Side-chain swaps in a minibinder for a Bacteroidota glyoxalase

Target glyoxalase: MNDRPNDLLRIRPEIKKTKQFDSMSTEERFQNETLRPILKLQNPLLIAVFQRYIEMRKDVFFGLSVTKKLEYIEAALIKDQKFNNTIKGMVVGHFTISEYNAYTTNASALNKRIMTMVVKRIKDQVHLFEKSEKQAVISA

Starting 80-residue binder: MEEEEEEISEFILEVQFDDFEEAMDRYSRYVLRKLDKYLESGGSSEDAEKELERALEMFIAFLKRNPAKLKLFIIDIFFN

Predicted starting complex, target first:
């Protein structure tokens, strides 16, 4: 028997720094109970996907100043629509059907929230994006 | 809605503080790794020095982007 909803919920990391949620808006509840656990789960894949993204673009990213790297991250995730849709799919694909139904009632606002959270998460990990040794070996 | 976009409620700030602590741990380990590499060279490796400088710059930029969470982190360390 396929138990997708329970399996998806089981693999998510626990987040225990919160008090009661009954004072939060519906959007804030969805962010904290659905989006944040999924983004923590997906973090290694998000890093790998962004690393690939910048490598496919002639390594321009790696030579940028820290300020320009942060601007690049935001532009890639917000303005490149194909990449934006890929990232949203990586998150939405981890919704239970119940979560997806809740999401569709406010999809425009929640899509913006997803991308804001991803942008901040990638920016806060900018130190992880170093030029691959595979590229250096190949060119040598 | 408008008040929430720029003013982080106490609840949202508390929820996001866990992510800040994880980032602090990752940055400190990253900076220490670059420092160790530089010191292993006897301070003579231009590449290791450049890597350390870049790591410090990134860490400082991270702290500047998170002033409220940094304040809470400092208070938590010194008063709890």
């Amino acid at each position: 028997m396929n138990d997708r909803p329970n399996d998806l919920l089981r693999i998510r990391p626990e987040i225990k720094k919160t008090k009661q949620f009954d004072s939060m808006s519906t959007e804030e509840r969805f962010q904290n109970e659905t989006l944040r656990p999924i983004l923590k789960l997906q973090n290694p894949l998000l890093i790998a996907v962004f690393q690939r993204y910048i490598e496919m673009r002639k390594d321009v990213f790696f030579g940028l100043s820290v300020t320009k790297k942060l601007e690049y991250i935001e532009a890639a995730l917000i303005k490149d629509q194909k990449f934006n849709n890929t990232i949203k799919g990586m998150v939405v694909g981890h919704f239970t059907i119940s979560e997806y139904n809740a999401y569709t009632t406010n999809a425009s606002a929640l899509n913006k929230r997803i991308m804001t959270m991803v942008v901040k998460r990638i920016k806060d990990q900018v130190h992880l994006f170093e030029k691959s040794e595979k590229q250096a070996v190949i060119s040598a | 809605m408008e008040e929430e976009e720029e003013e982080i409620s106490e609840f949202i700030l508390e929820v996001q503080f866990d992510d800040f602590e994880e980032a602090m741990d990752r940055y400190s380990r990253y900076v220490l790794r670059k420092l160790d590499k530089y010191l292993e060279s006897g301070g003579s490796s231009e590449d290791a020095e450049k890597e350390l400088e870049r790591a410090l710059e990134m860490f400082i930029a991270f702290l500047k982007r998170n002033p409220a969470k940094l304040k809470l982190f400092i208070i938590d360390i010194f008063f709890n």

The site is largely helical. The binder's first helix runs past target Asn32, Arg36 and Lys40 toward His127 and Glu130, while its second faces target Val66, Asp124 and Val126. All structures and outcomes here are computed predictions, not laboratory measurements. Each trial alters the baseline, the best design so far, and is judged against it.

1. What does Gln16→Asn/Met58→Gln do, given that Gln16 grazes target Gln31 and Met58 rests against target Val66, Val126 and His127? The pair is predicted to be very harmful, and the baseline stays. No reliable bound arrangement emerges. A polar amide may suit the two valines poorly, though the swaps' effects cannot be separated.

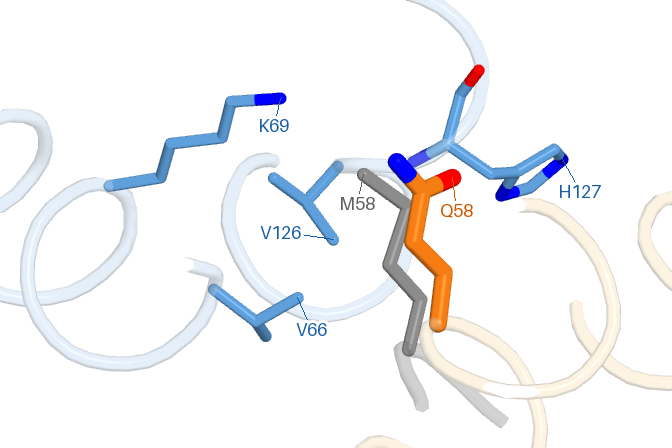
Met58→Gln beside target Val66, Lys69, Val126 and His127, with the old side chain gray, the new one orange and target residues blue. Here and below, any dashes link polar atoms that lie close in one sampled model; the text counts only contacts that most of the models share.

2. Binder Arg54, in the second helix, lies near the likewise positive target Lys69; how does Arg54→Leu fare? This swap is predicted to be helpful and joins the baseline. Leucine only brushes target Val66 and Lys69, and binder Val15 loses its packing against target Arg36, so the gain probably reflects relief from charge repulsion.

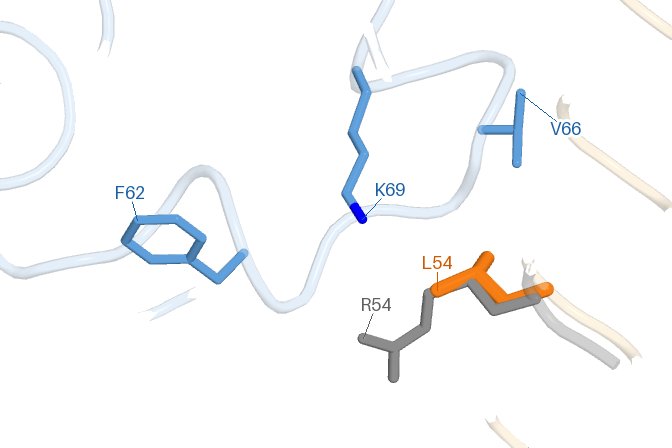
Arg54→Leu with target Phe62, Val66 and Lys69.

3. What follows from Tyr27→Leu, where the first helix sets a tyrosine against target Asp124 and His127? The change is predicted to be strongly harmful and is dropped. The binder can no longer be placed with confidence. Branched leucine may be a poor substitute for a flat ring with a polar group against these polar residues.

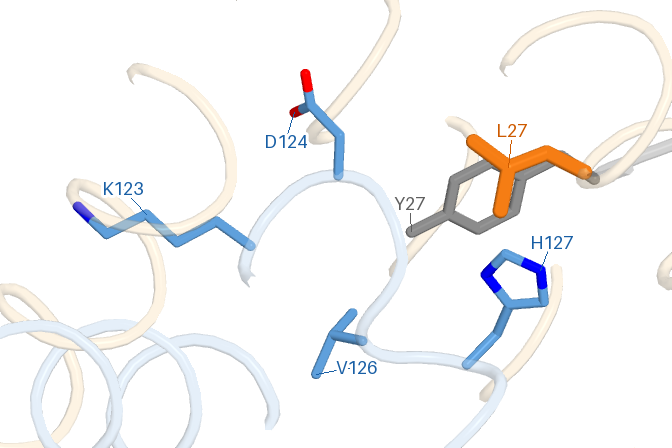
Tyr27→Leu, overlaid on the earlier design's pose, with target Lys123, Asp124, Val126 and His127.

4. Binder Glu5 sits in a loop with no lasting target contact, and Glu57 leans on target Val66; what comes of Glu5→Ala/Glu57→Pro? Predicted to be very harmful, the pair is discarded. There is no dependable pose to inspect. Proline lacks the backbone NH needed for helical hydrogen bonding and may distort the second helix, although it is not tested alone.

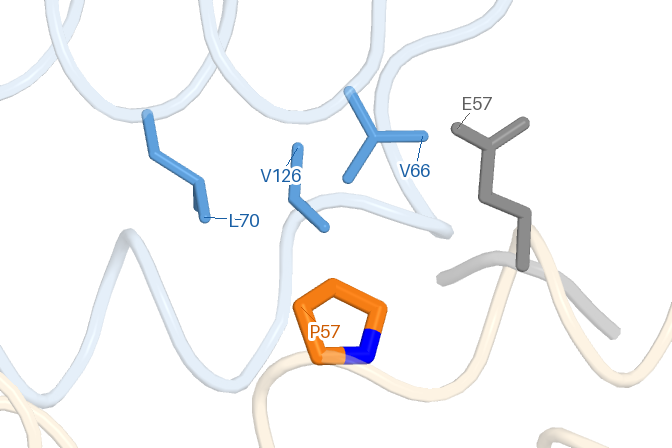
Glu57→Pro, overlaid on the earlier design's pose, with target Val66, Leu70 and Val126.

5. How does Ile12→Asn/Val15→Gly/Tyr27→His turn out, when Ile12 touches target Glu28, Val15 meets target Asn32 and Arg36, and Tyr27 lies against target Asp124 and His127? Together the swaps are predicted to be helpful, and all are kept. Asn12 hydrogen-bonds to target Asn32, while Gly15 makes only faint contacts. His27 packs against target His127 and hydrogen-bonds to it and to the Asp124 backbone. Retaining a ring while adding polar bonds may explain the contrast with leucine, but the credit belongs to the set.

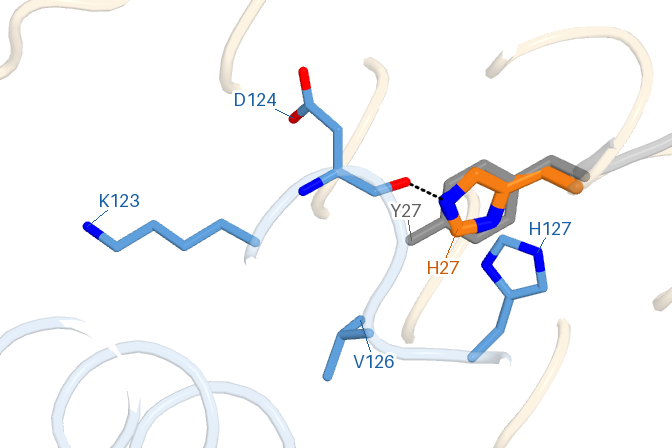
Tyr27→His with target Lys123, Asp124, Val126 and His127.

6. What is the effect of Glu10→Pro, early in the first helix, where glutamate just reaches target Gln20? It is predicted to be harmless but brings no clear gain, so the baseline stands. Pro10 has no steady partner, and binder Glu14 leaves target Thr18. A helix's first turn often accommodates proline, which may explain the tolerance.

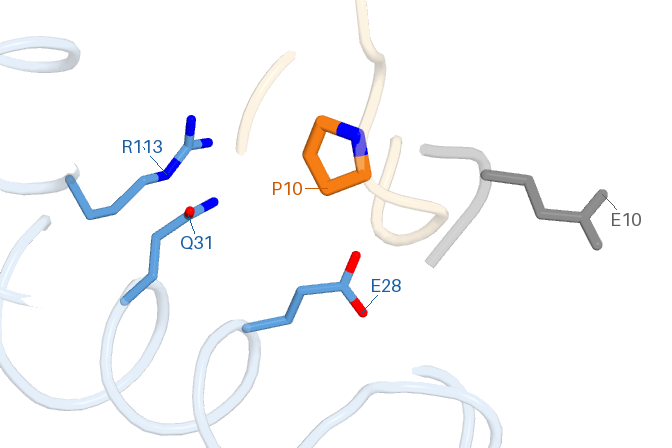
Glu10→Pro, with the old binder overlaid on the new pose, near target Glu28, Gln31 and Arg113.

7. Binder Tyr30 packs against target His127 and Glu130, hydrogen-bonding to the latter, while Met58 spans target Val66, Val126 and His127; what does Tyr30→Phe/Met58→Leu do? The combination is predicted to be harmful and is set aside. Phe30 keeps the packing but has no hydroxyl for the hydrogen bond, and Leu58 misses target Val126. Either loss could account for the decline.

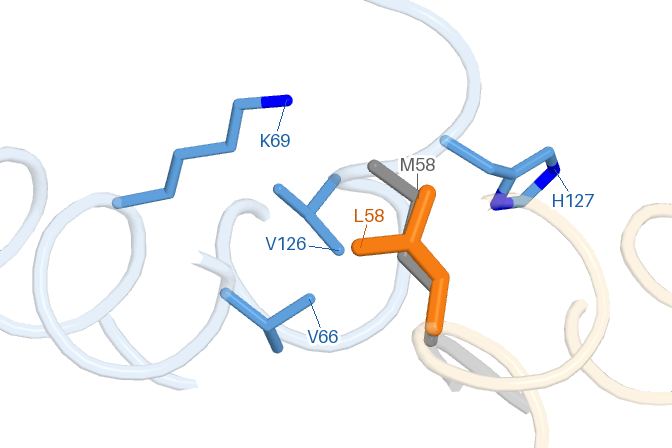
Met58→Leu with target Val66, Lys69, Val126 and His127.

8. What about Glu10→Pro/Gln16→Leu/Phe62→Met, where Glu10 skims target Gln20, Gln16 skims target Gln31 and Arg36, and Phe62 presses on target Asp124? This trio is predicted to be severely harmful and is not kept. Pro10, Leu16 and Met62 pack against target Phe21, Arg36 and Asp124 respectively, so the contacts offer little explanation. Since Pro10 alone is tolerated, suspicion falls on the other swaps.

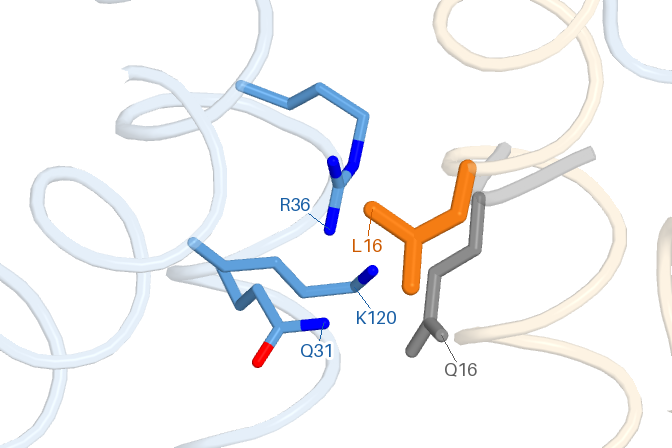
Gln16→Leu with target Gln31, Arg36 and Lys120.

9. Binder Glu5 has no steady partner, and Glu14 rests on Thr18 in a target loop; how does Glu5→Gly/Glu14→Gln fare? The pair is predicted to be helpful and enters the baseline. Gly5 lightly touches target Thr116, Gln14 grazes target Lys16 and Thr18, and binder Phe11 regains packing on target Met24 that was lost in trial 5. Less negative charge or a more flexible loop might help the helix settle, but these faint contacts leave the cause unclear.

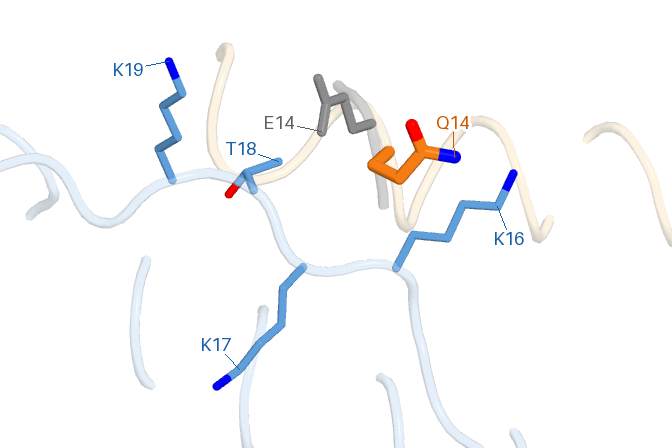
Glu14→Gln with target Lys16, Lys17, Thr18 and Lys19.

10. What happens with Phe11→Leu/Met58→Thr, when Phe11 nestles among target Phe21, Ser23, Met24 and Glu28, and Met58 among target Val66, Lys69, Val126 and His127? These swaps are predicted to be very harmful, and neither is retained. Leu11 keeps only target Met24, and Thr58 only target His127. The smaller side chains probably leave both patches underfilled, though their shares of the damage are unknown.

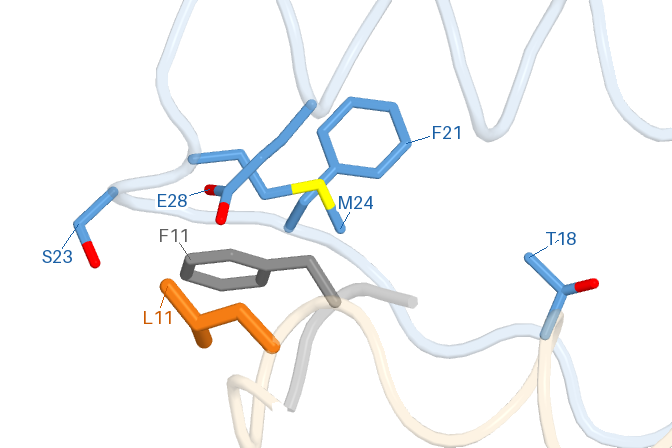
Phe11→Leu with target Thr18, Phe21, Ser23, Met24 and Glu28.

11. Binder Gln16 scarcely meets target Arg36, while Phe62 lies on target Asp124; what results from Gln16→Arg/Phe62→Asn? The baseline holds, as the pair is predicted to be strongly harmful. Arg16 finds no steady partner. Asn62 hydrogen-bonds to the target Asp124 backbone, but binder Glu22 loses its salt bridge to target Lys40, and binder Arg65 its packing on target Leu70 and bond to the Lys123 backbone. Repulsion near target Arg36 or loss of the ring could be responsible.

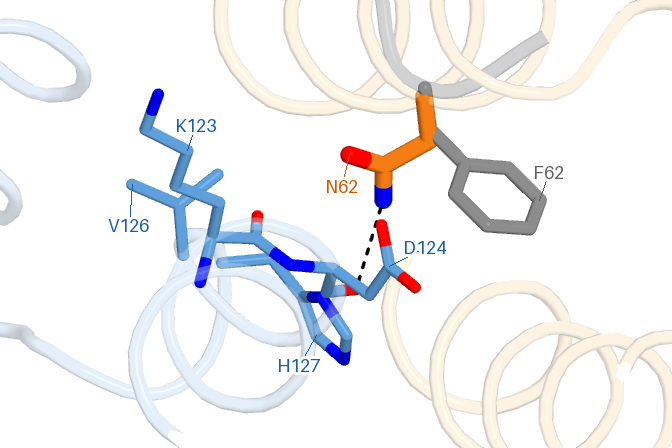
Phe62→Asn with target Lys123, Asp124, Val126 and His127.

12. How does Phe62→Trp fare alone, at that same second-helix contact with target Asp124? It is predicted to be harmful, so phenylalanine stays. Trp62 keeps the packing and adds a hydrogen bond to target Asp124, and binder Glu22 gains a salt bridge to target Arg121. Those gains do not explain the result; perhaps the larger ring fits less comfortably.

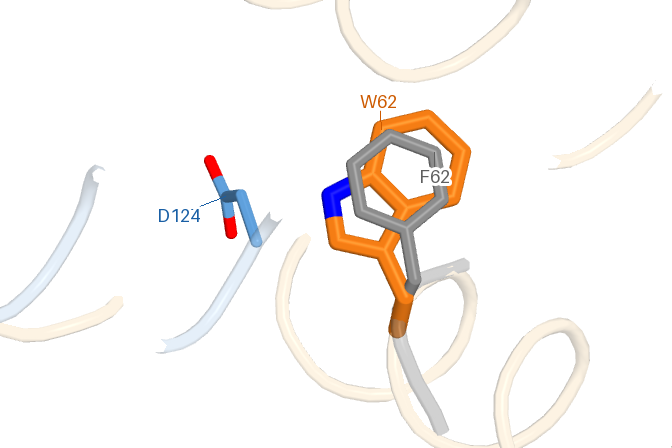
Phe62→Trp with target Asp124.

13. What does Ser9→Ile/Tyr30→Leu do, given that loop residue Ser9 brushes target Glu28 and Tyr30 engages target His127 and Glu130? Predicted to be severely harmful, the pair is left behind. No trustworthy bound structure results. Losing both the ring and hydroxyl of Tyr30 is a plausible cause, though a hydrophobic Ile9 may contribute.

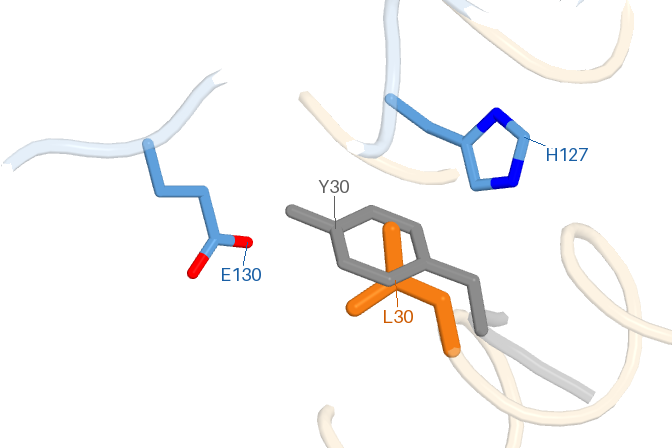
Tyr30→Leu with target His127 and Glu130.

14. Binder Asp19 forms salt bridges with target Arg36, Lys40 and Arg121, while Arg65 pairs with target Asp124 and touches Leu70 and Lys123 nearby; what comes of Asp19→Asn/Arg65→Glu? The change is predicted to be very harmful and is rejected. Asn19 only hydrogen-bonds to target Arg121, and Glu65 makes just a backbone hydrogen bond with target Lys120. Lost charge pairing probably outweighs a new salt bridge between binder Asp18 and target Arg36.

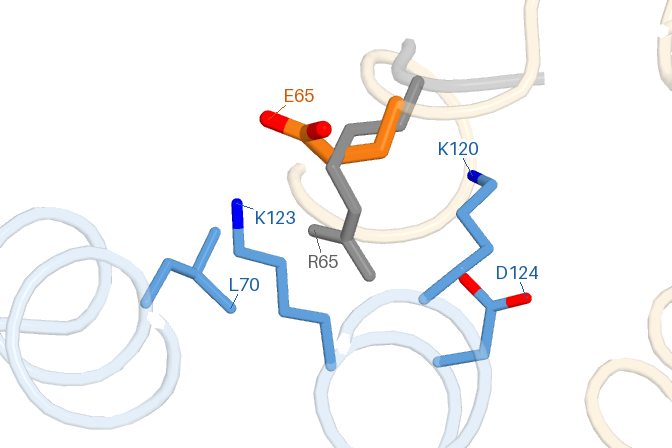
Arg65→Glu with target Leu70, Lys120, Lys123 and Asp124.

15. How does Leu54→Met/Asn66→Phe turn out, where Leu54 grazes target Val66 and Lys69, and loop residue Asn66 hydrogen-bonds to target Lys120? This pair is predicted to be harmful, leaving the baseline unchanged. Met54 makes the same light contacts, whereas Phe66 has no lasting partner. The missing hydrogen bond is the likelier cause, although neither swap is isolated.

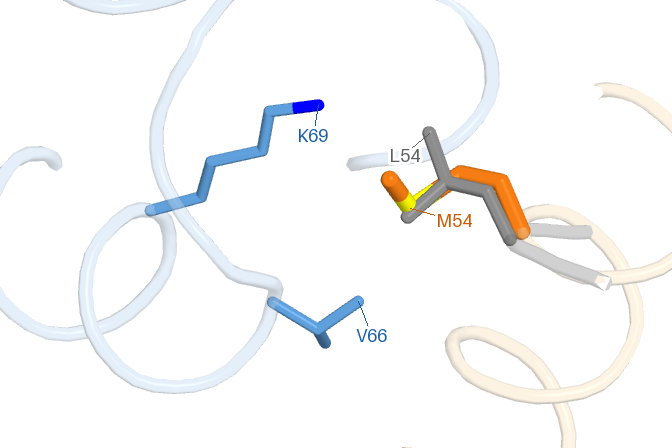
Leu54→Met with target Val66 and Lys69.

16. In the binder's first helix, Ala23 just touches target Asp124 and Arg26 hydrogen-bonds to target Gln125; what does Ala23→Asn/Arg26→Ser do? The swaps are predicted to be very helpful, and both are carried forward. Asn23 lightly meets target Asp124 and Gln125, Ser26 hydrogen-bonds to target His127, and binder Asn66 gains a bond to target Asp124, though binder Glu57 and Arg65 lose some contacts. Replacing a long, positive side chain may let the helix sit better beside this basic stretch of the target, but either swap could drive the gain.

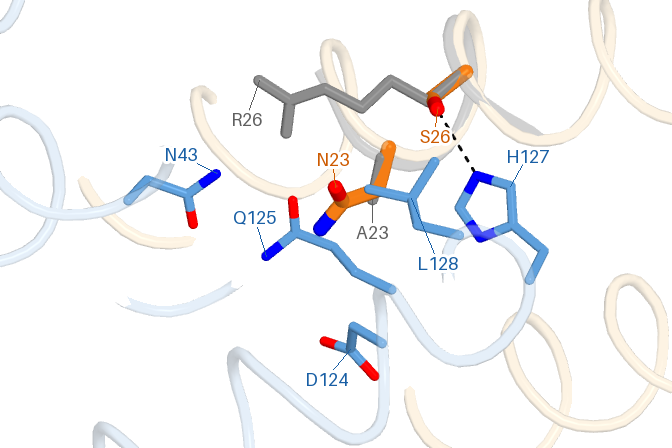
Ala23→Asn/Arg26→Ser with target Asn43, Asp124, Gln125, His127 and Leu128.

The best design overall combines the swaps of trials 2, 5, 9 and 16. It is predicted to be far better than the start, with a confidently modelled interface.

Final binder: MEEEGEEISEFNLQGQFDDFEENMDSHSRYVLRKLDKYLESGGSSEDAEKELELALEMFIAFLKRNPAKLKLFIIDIFFN

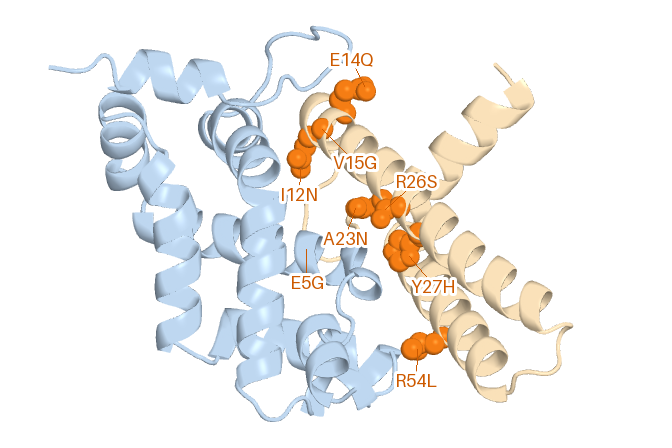
The final complex, with the target pale blue, the binder pale orange and side chains that differ from the start as orange spheres.

The predictions favor a binder that surrounds target Asp124, His127 and Glu130 with rings and hydrogen-bonding groups: histidine at binder position 27, tyrosine at 30 and phenylalanine at 62, supported by small polar residues at 23, 26 and 66. For hydrophobic packing, they favor keeping binder Met58 against target Val66 and Val126, and binder Phe11 against target Met24.

They also favor matched charges. Binder Asp19 and Glu22 face the target's cluster of Arg36, Lys40 and Arg121, binder Arg65 and Lys34 pair with target Asp124 and Glu130 respectively, and a neutral leucine at 54 suits the neighborhood of target Lys69. Many of these preferences rest on combined swaps, and those for Glu22 and Lys34 on modelled contacts alone.

The predictions disfavor leucine at binder position 27 and tryptophan at 62. With less certainty, they argue against shortening Met58, removing the rings at 11, 30 or 62, replacing Gln16, giving up the charges of Asp19 and Arg65, or putting proline in the middle of a helix.